The target is a cytochrome b5 domain-containing protein from Vaginisenegalia massiliensis.

Target sequence: MLIEEVQLTPKELAEKDGREGRPAYVAIDGVVYDVSLVFKLGMHHGVKAGQDVTDKFVKSNHGREILQKMKVVASLKSEK

Starting nanobody, numbered sequentially along the chain: QVQLVESGGGLVQPGGSLRLSCAASGSTSSIQAMGWYRQAPGEQRESVASMRRDGIAFYADSVKGRFTISRDNAKNTVALQMNSLKPEDTAVYYCHAVTLLRGVANFYWGQGTQVTVSS

Structure prediction before any mutation:
Amino acid sequence: MLIEEVQLTPKELAEKDGREGRPAYVAIDGVVYDVSLVFKLGMHHGVKAGQDVTDKFVKSNHGREILQKMKVVASLKSEK
Amino acid sequence: QVQLVESGGGLVQPGGSLRLSCAASGSTSSIQAMGWYRQAPGEQRESVASMRRDGIAFYADSVKGRFTISRDNAKNTVALQMNSLKPEDTAVYYCHAVTLLRGVANFYWGQGTQVTVSS
Repeated sequence: MLIEEVQLTPKELAEKDGREGRPAYVAIDGVVYDVSLVFKLGMHHGVKAGQDVTDKFVKSNHGREILQKMKVVASLKSEK
Repeated sequence: QVQLVESGGGLVQPGGSLRLSCAASGSTSSIQAMGWYRQAPGEQRESVASMRRDGIAFYADSVKGRFTISRDNAKNTVALQMNSLKPEDTAVYYCHAVTLLRGVANFYWGQGTQVTVSS
């Protein structure tokens, strides 16, 4: 199998905002995670789903260990 | 598998500069981002800077404006230019890389390089 990673554009990521029954996704360091089980209504402690949240992750005390428990769904494709 | 090797640490006076370098080898085409963490004695490891494969960079508030993450011309090397160093920047600095291969994200760390800022 040659194609193992799905890629999402920033626009496609934005569709996954955790609202109206849609899944909640975030991008961290170029990897897109499904965070639907943690984000309520597409939000978690002021962080919105559907975005690259690396900036907020860099500021947090969370270790990379918590990401190992999240489902990886894609890589983030470069913006146009 | 990815291997990361840091270099460039050392002892410097406050206000000085250092340039850290990290070379990646192995399965480097799967790397989605590279960056730097640091850990001072008795403290939690904290992120310092990160750069996506497309060149977009992120910085901790404590280093913004003083540190610059960049890619070297070697393509698999990331550097951290540290200017206006302060004693509170004293820490072991770790290179890290995030890979994505076959739907699996993996996180790799270098051995760390000591940066000491002291009069």

Nothing was measured in the laboratory: all structures and effects on binding are computed predictions.

S50G was predicted to weaken binding greatly. In the binder's CDR2, S50 had hydrogen-bonded to D29 in a target loop. Glycine has no hydroxyl to offer that carboxylate, which may explain why the variant could not be placed reliably. The starting design remained the incumbent.

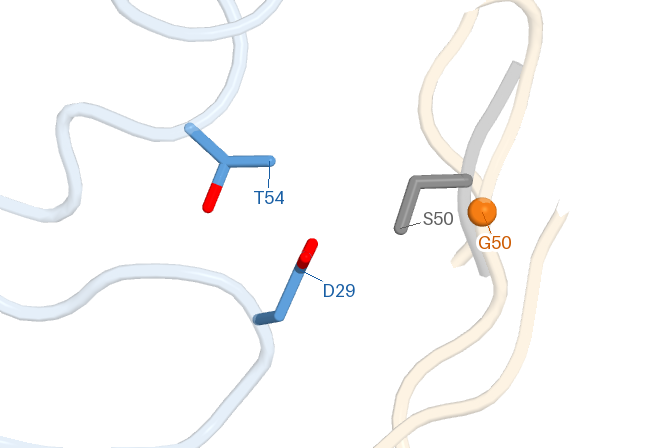
S50G beside target D29 and T54, with the old side chain gray, the new one orange and target residues blue. Only one of the repeated predictions is pictured each time, with dashes for its possible hydrogen bonds; the text counts only contacts that most of the models share.

A33G, in CDR1, was expected to hurt and was not kept. The alanine had rested against the same target residue, D29, and without it the binding mode became uncertain. Losing the methyl group may have left a gap or loosened the loop.

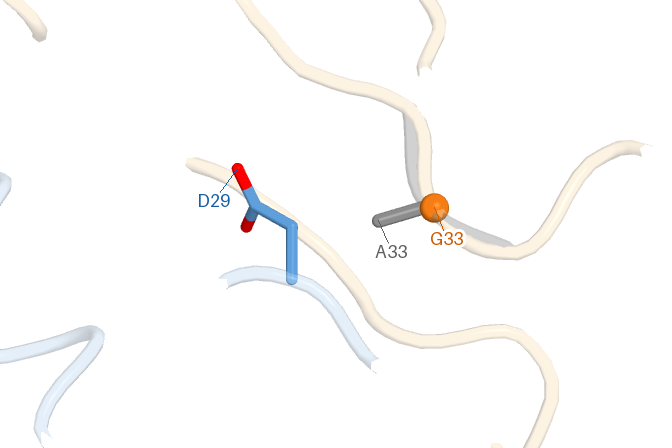
A33G near target D29.

With D54L, the modelled interface deteriorated sharply, and the incumbent stood. The CDR2 aspartate had lain against target S78, near the end of the chain. Leucine gave no dependable pose, suggesting that this spot suited a small polar group better than a hydrophobic one.

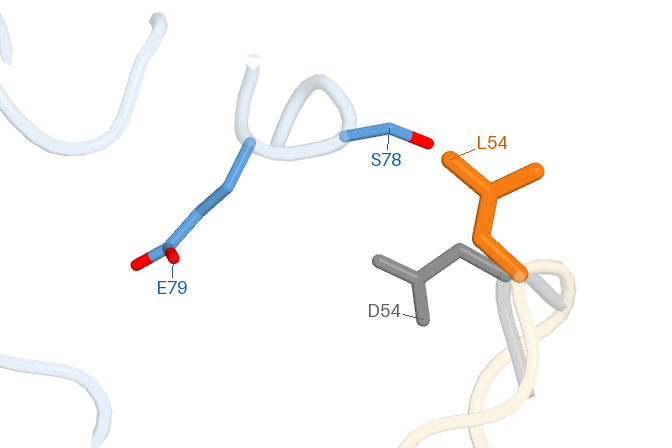
D54L overlaid on the earlier design's pose, near target S78 and E79.

F58L+H96R was predicted to bind more weakly and was set aside. The binder's F58, in CDR2, had covered target D52, T54 and D55, while H96 in CDR3 had hydrogen-bonded to target R64. No convincing complex emerged. A smaller side chain at 58 or a positive charge facing R64 could each have been responsible.

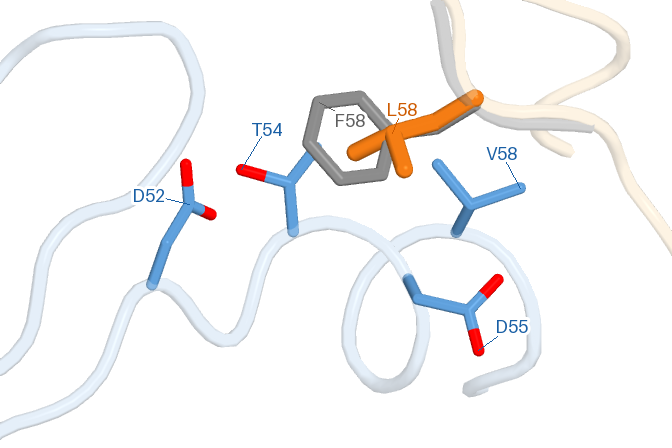
F58L overlaid on the earlier design's pose, with target D52, T54, D55 and V58.

R52S was expected to reduce affinity substantially and was dropped. The binder's R52, in CDR2, had formed a salt bridge with the target's D52. Serine has neither the charge nor the reach for that pairing, a likely reason why the model settled on no clear pose.

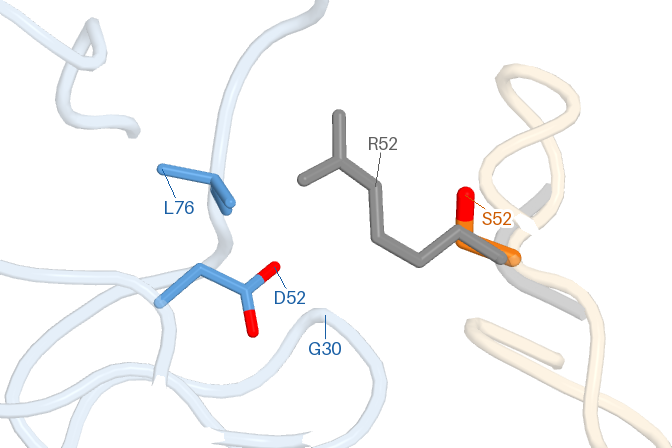
R52S overlaid on the earlier design's pose, with target G30, D52 and L76.

F58Y+G103L was predicted to strengthen binding and became the incumbent. Tyrosine kept a ring against target D52 and T54 and added a hydrogen bond to D52. In CDR3, G103 had only grazed target E5 and V72, whereas leucine settled onto the hydrophobic V72 and V73.

Elsewhere, binder R52 gained packing against target D29 and G30, and binder D54 a hydrogen bond to S78, while binder H96 lost its bond to R64 and V98 its contact with D29. This variant alone could not divide the credit between the substitutions.

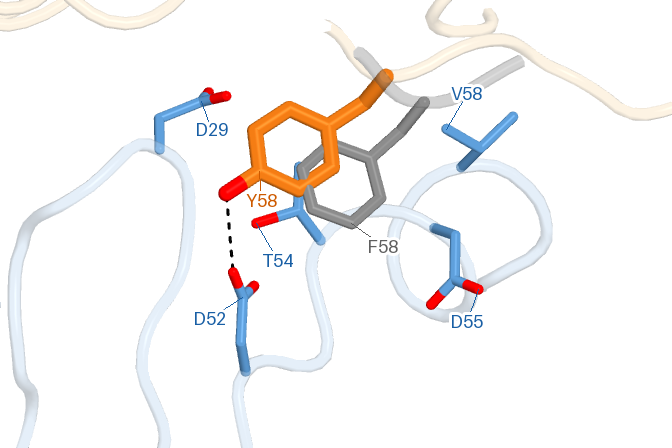
F58Y among target D29, D52, T54, D55 and V58.

The modelled interface deteriorated badly with L100F+L101E, and neither CDR3 substitution was kept. L100 had packed against target V72 and S75, while L101 had no persistent partner. The variant lacked a trustworthy pose. The ring may have been too bulky, or the glutamate unwelcome near the target's acidic N-terminal stretch.

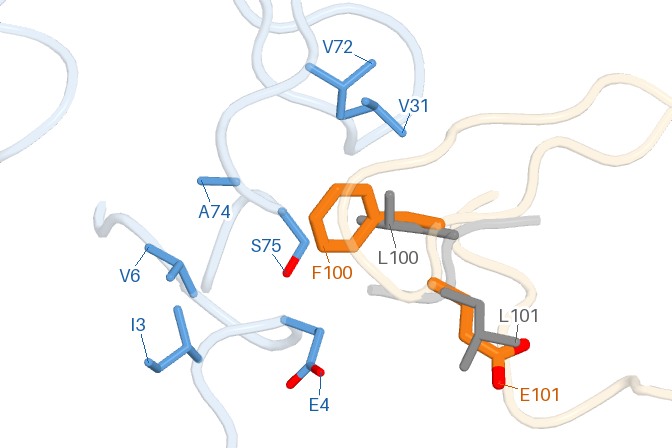
L100F+L101E with target E4, V6, V31, V72, A74 and S75.

Y58D was expected to hurt, leaving the incumbent in place. Tyrosine's packing and hydrogen bond gave way to a carboxylate close to target D52. Repulsion between the two acids probably compounded the loss of the ring.

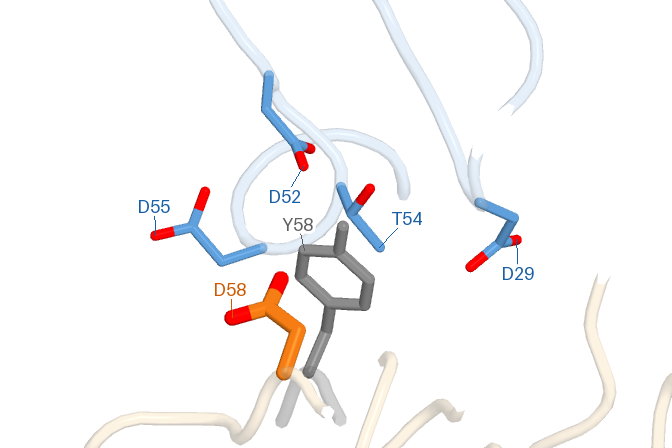
Y58D with target D29, D52, T54 and D55.

Q32M+Y58W was predicted to weaken binding and was not adopted. In CDR1, methionine kept glutamine's contact with target V31 and also reached S75. Tryptophan lay against target D55 and V58, giving up tyrosine's hydrogen bond to D52. Binder R53 gained a salt bridge to target E5, but that did not offset the cost, which could have come from either substitution.

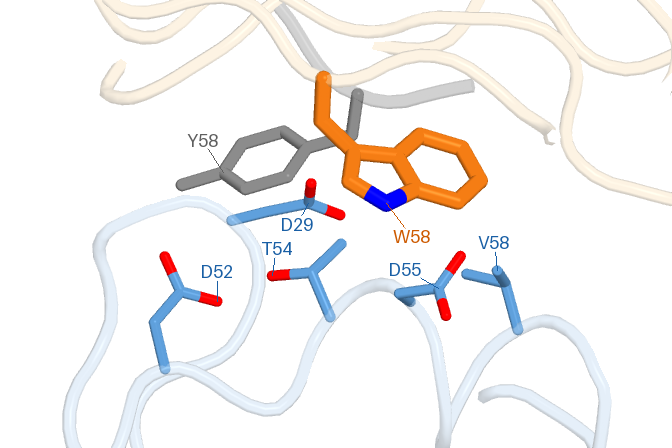
Y58W with target D29, D52, T54, D55 and V58.

A33P was expected to reduce affinity and was discarded. Proline retained the contact with target D29 and added V31, but binder R52 lost its salt bridge to target D52, and L103 slipped off V72. The rigid ring may have displaced neighbouring loops. With glycine also faring worse, alanine seemed the right size here.

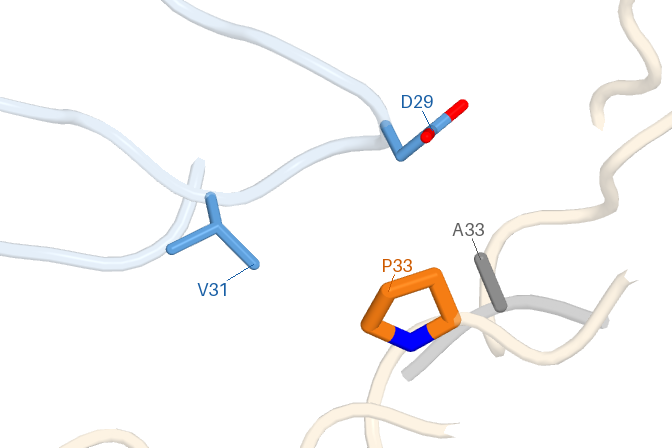
A33P beside target D29 and V31.

F107D was predicted to bind much more tightly and was carried forward. The CDR3 phenylalanine had leaned on target R64, L67 and Q68. Aspartate stayed against the helical R64 and formed a salt bridge with it. Binder H96 regained its hydrogen bond to that arginine and Y58 picked up target D55, although L103 lost contact with V72. Pairing with the charge of R64 appeared to be worth more than the aromatic packing.

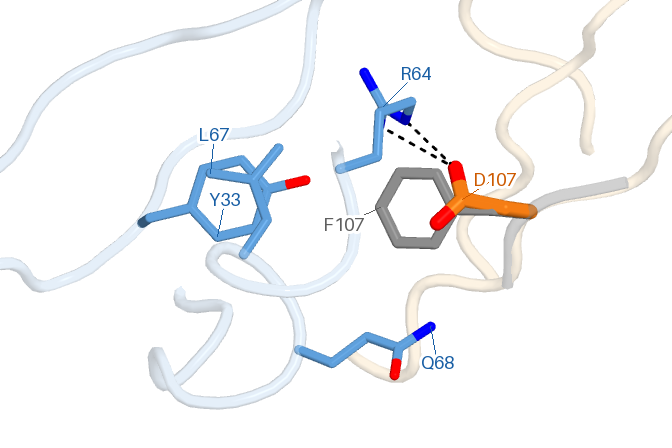
F107D with target Y33, R64, L67 and Q68.

With L100N, the modelled interface improved, giving a new incumbent. Where leucine had packed against target V72 and S75, asparagine hydrogen-bonded to S75 and to the backbone of A74. Binder Q32 also gained hydrogen bonds to target E5 and S75 and packing against G30. This part of the target's strand apparently offered polar groups that an amide could satisfy and leucine could not.

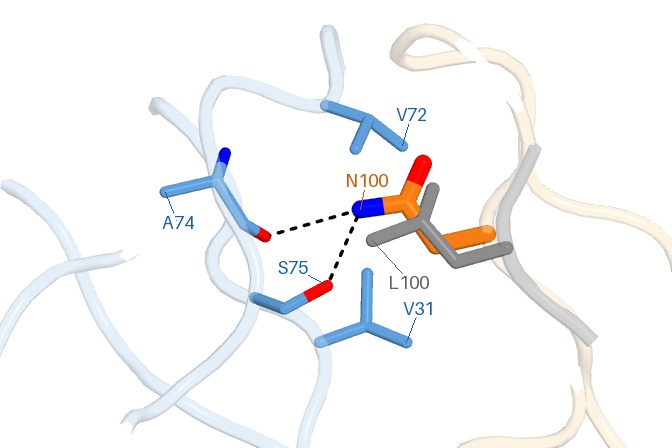
L100N with target V31, V72, A74 and S75.

L103F was expected to hurt, so leucine stayed. Both side chains packed against target V6, V72 and V73, so the larger ring found no new partner, while binder D54 lost its hydrogen bond to target S78. The local contacts did not explain the decline.

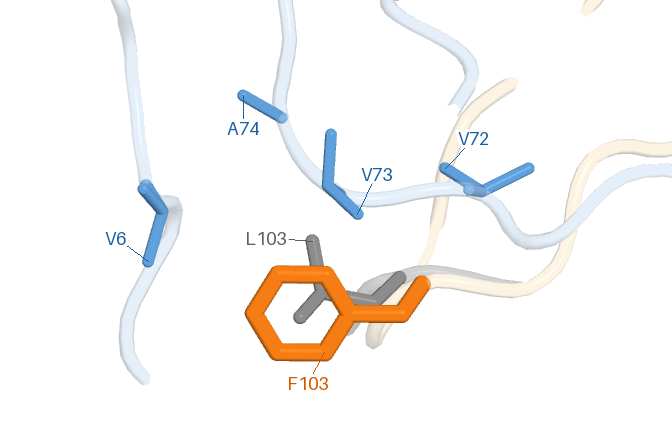
L103F with target V6, V72, V73 and A74.

R53V+L103F was predicted to bind more weakly than the incumbent and was also dropped. Phenylalanine again met the same valines. In CDR2, valine lost the arginine's salt bridge to target E5 and found no lasting contact, and binder Q32 lost its bond to E5 too. Releasing that glutamate was plausibly costly, but L103F had been unfavorable alone, leaving the share of R53V unclear.

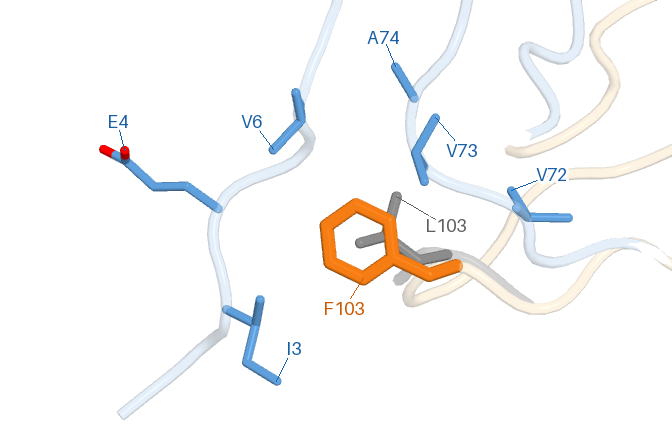
L103F with target I3, E4, V6, V72, V73 and A74.

R52S, now made in the current incumbent, was expected to reduce affinity and was not retained. Arginine had packed against target G30 and paired with target D52, whereas serine held no stable contact. Binder Y58 also lost its packing on target D52 and touched V58 instead. The arginine thus seemed important in both backgrounds.

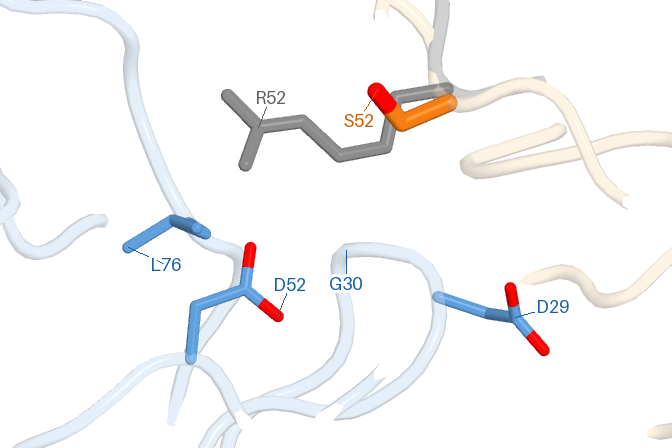
R52S with target D29, G30, D52 and L76.

D54W was predicted to weaken binding severely, and the incumbent held. The binder's aspartate had been hydrogen-bonded to target S78, and with tryptophan no reliable placement was found. As with leucine, a larger, mostly nonpolar side chain seemed poorly matched to that serine.

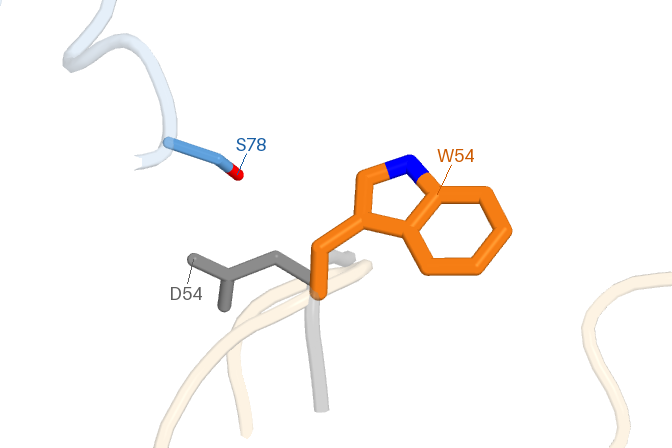
D54W overlaid on the earlier design's pose, near target S78.

Under L103G, the modelled interface deteriorated markedly, so the reversion was not kept. Leucine had covered target V6, V72 and V73, but glycine merely brushed V72, and binder R53 lost its salt bridge to E5. This isolated the value of L103, probably as cover for a hydrophobic patch that leucine fitted better than phenylalanine did.

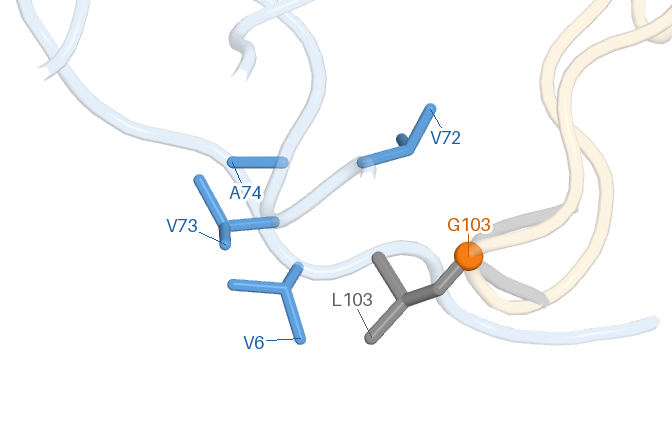
L103G with target V6, V72, V73 and A74.

Y58N+A105L was expected to hurt and did not replace the incumbent. Asparagine kept only the contact with target T54, losing D52 and D55. In CDR3, A105 had scarcely reached the target, while leucine packed against V31, Y33, L67 and Q68. Binder D54 lost its bond to S78, and binder V98 its contact with V31. The missing tyrosine may have outweighed the new packing, but A105L was never tested alone.

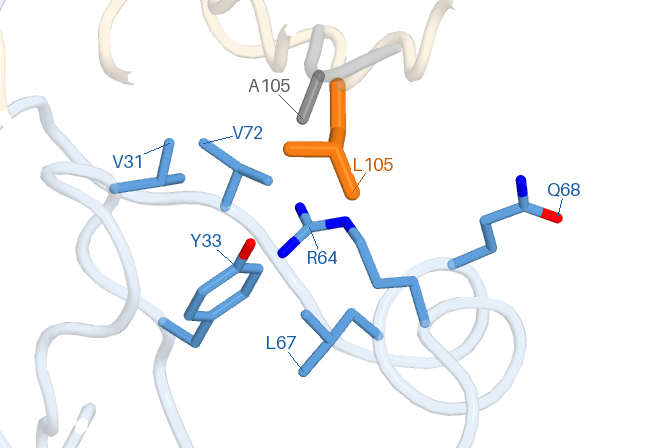
A105L with target V31, Y33, R64, L67, Q68 and V72.

The best design overall carried F58Y+L100N+G103L+F107D. It had a confidently modelled interface and was predicted to bind much more tightly than the start.

Its sequence: QVQLVESGGGLVQPGGSLRLSCAASGSTSSIQAMGWYRQAPGEQRESVASMRRDGIAYYADSVKGRFTISRDNAKNTVALQMNSLKPEDTAVYYCHAVTNLRLVANDYWGQGTQVTVSS

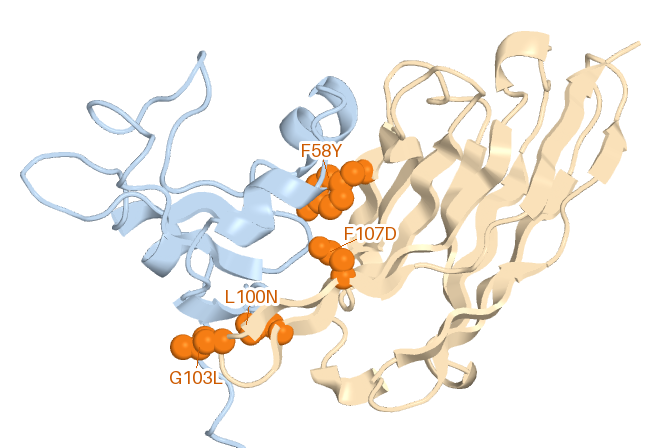
The whole final complex, with the target pale blue, the binder pale orange and side chains that differ from the start as orange spheres.

The predictions favored a binder that matched this target's charged and polar groups and covered its valine patch. Around target D29 and D52, that meant a small A33, a hydroxyl from S50, a positive R52 and a Y58 providing both a ring and a hydrogen bond. Target R64 was best met by the acidic D107, supported by H96. Target A74 and S75 favored the amide of N100, S78 the small polar D54, and V6, V72 and V73 the aliphatic L103. Binder Q32 and R53 engaged target E5, and binder D61 paired with K59, though none was tested alone.

The predictions argued against an acid facing target D52, trimming binder positions 50, 52 or 103, glycine or proline at 33, large hydrophobes at 54 and phenylalanine at 103. Added packing was no assurance of better predicted binding when hydrogen bonds or salt bridges were lost with it.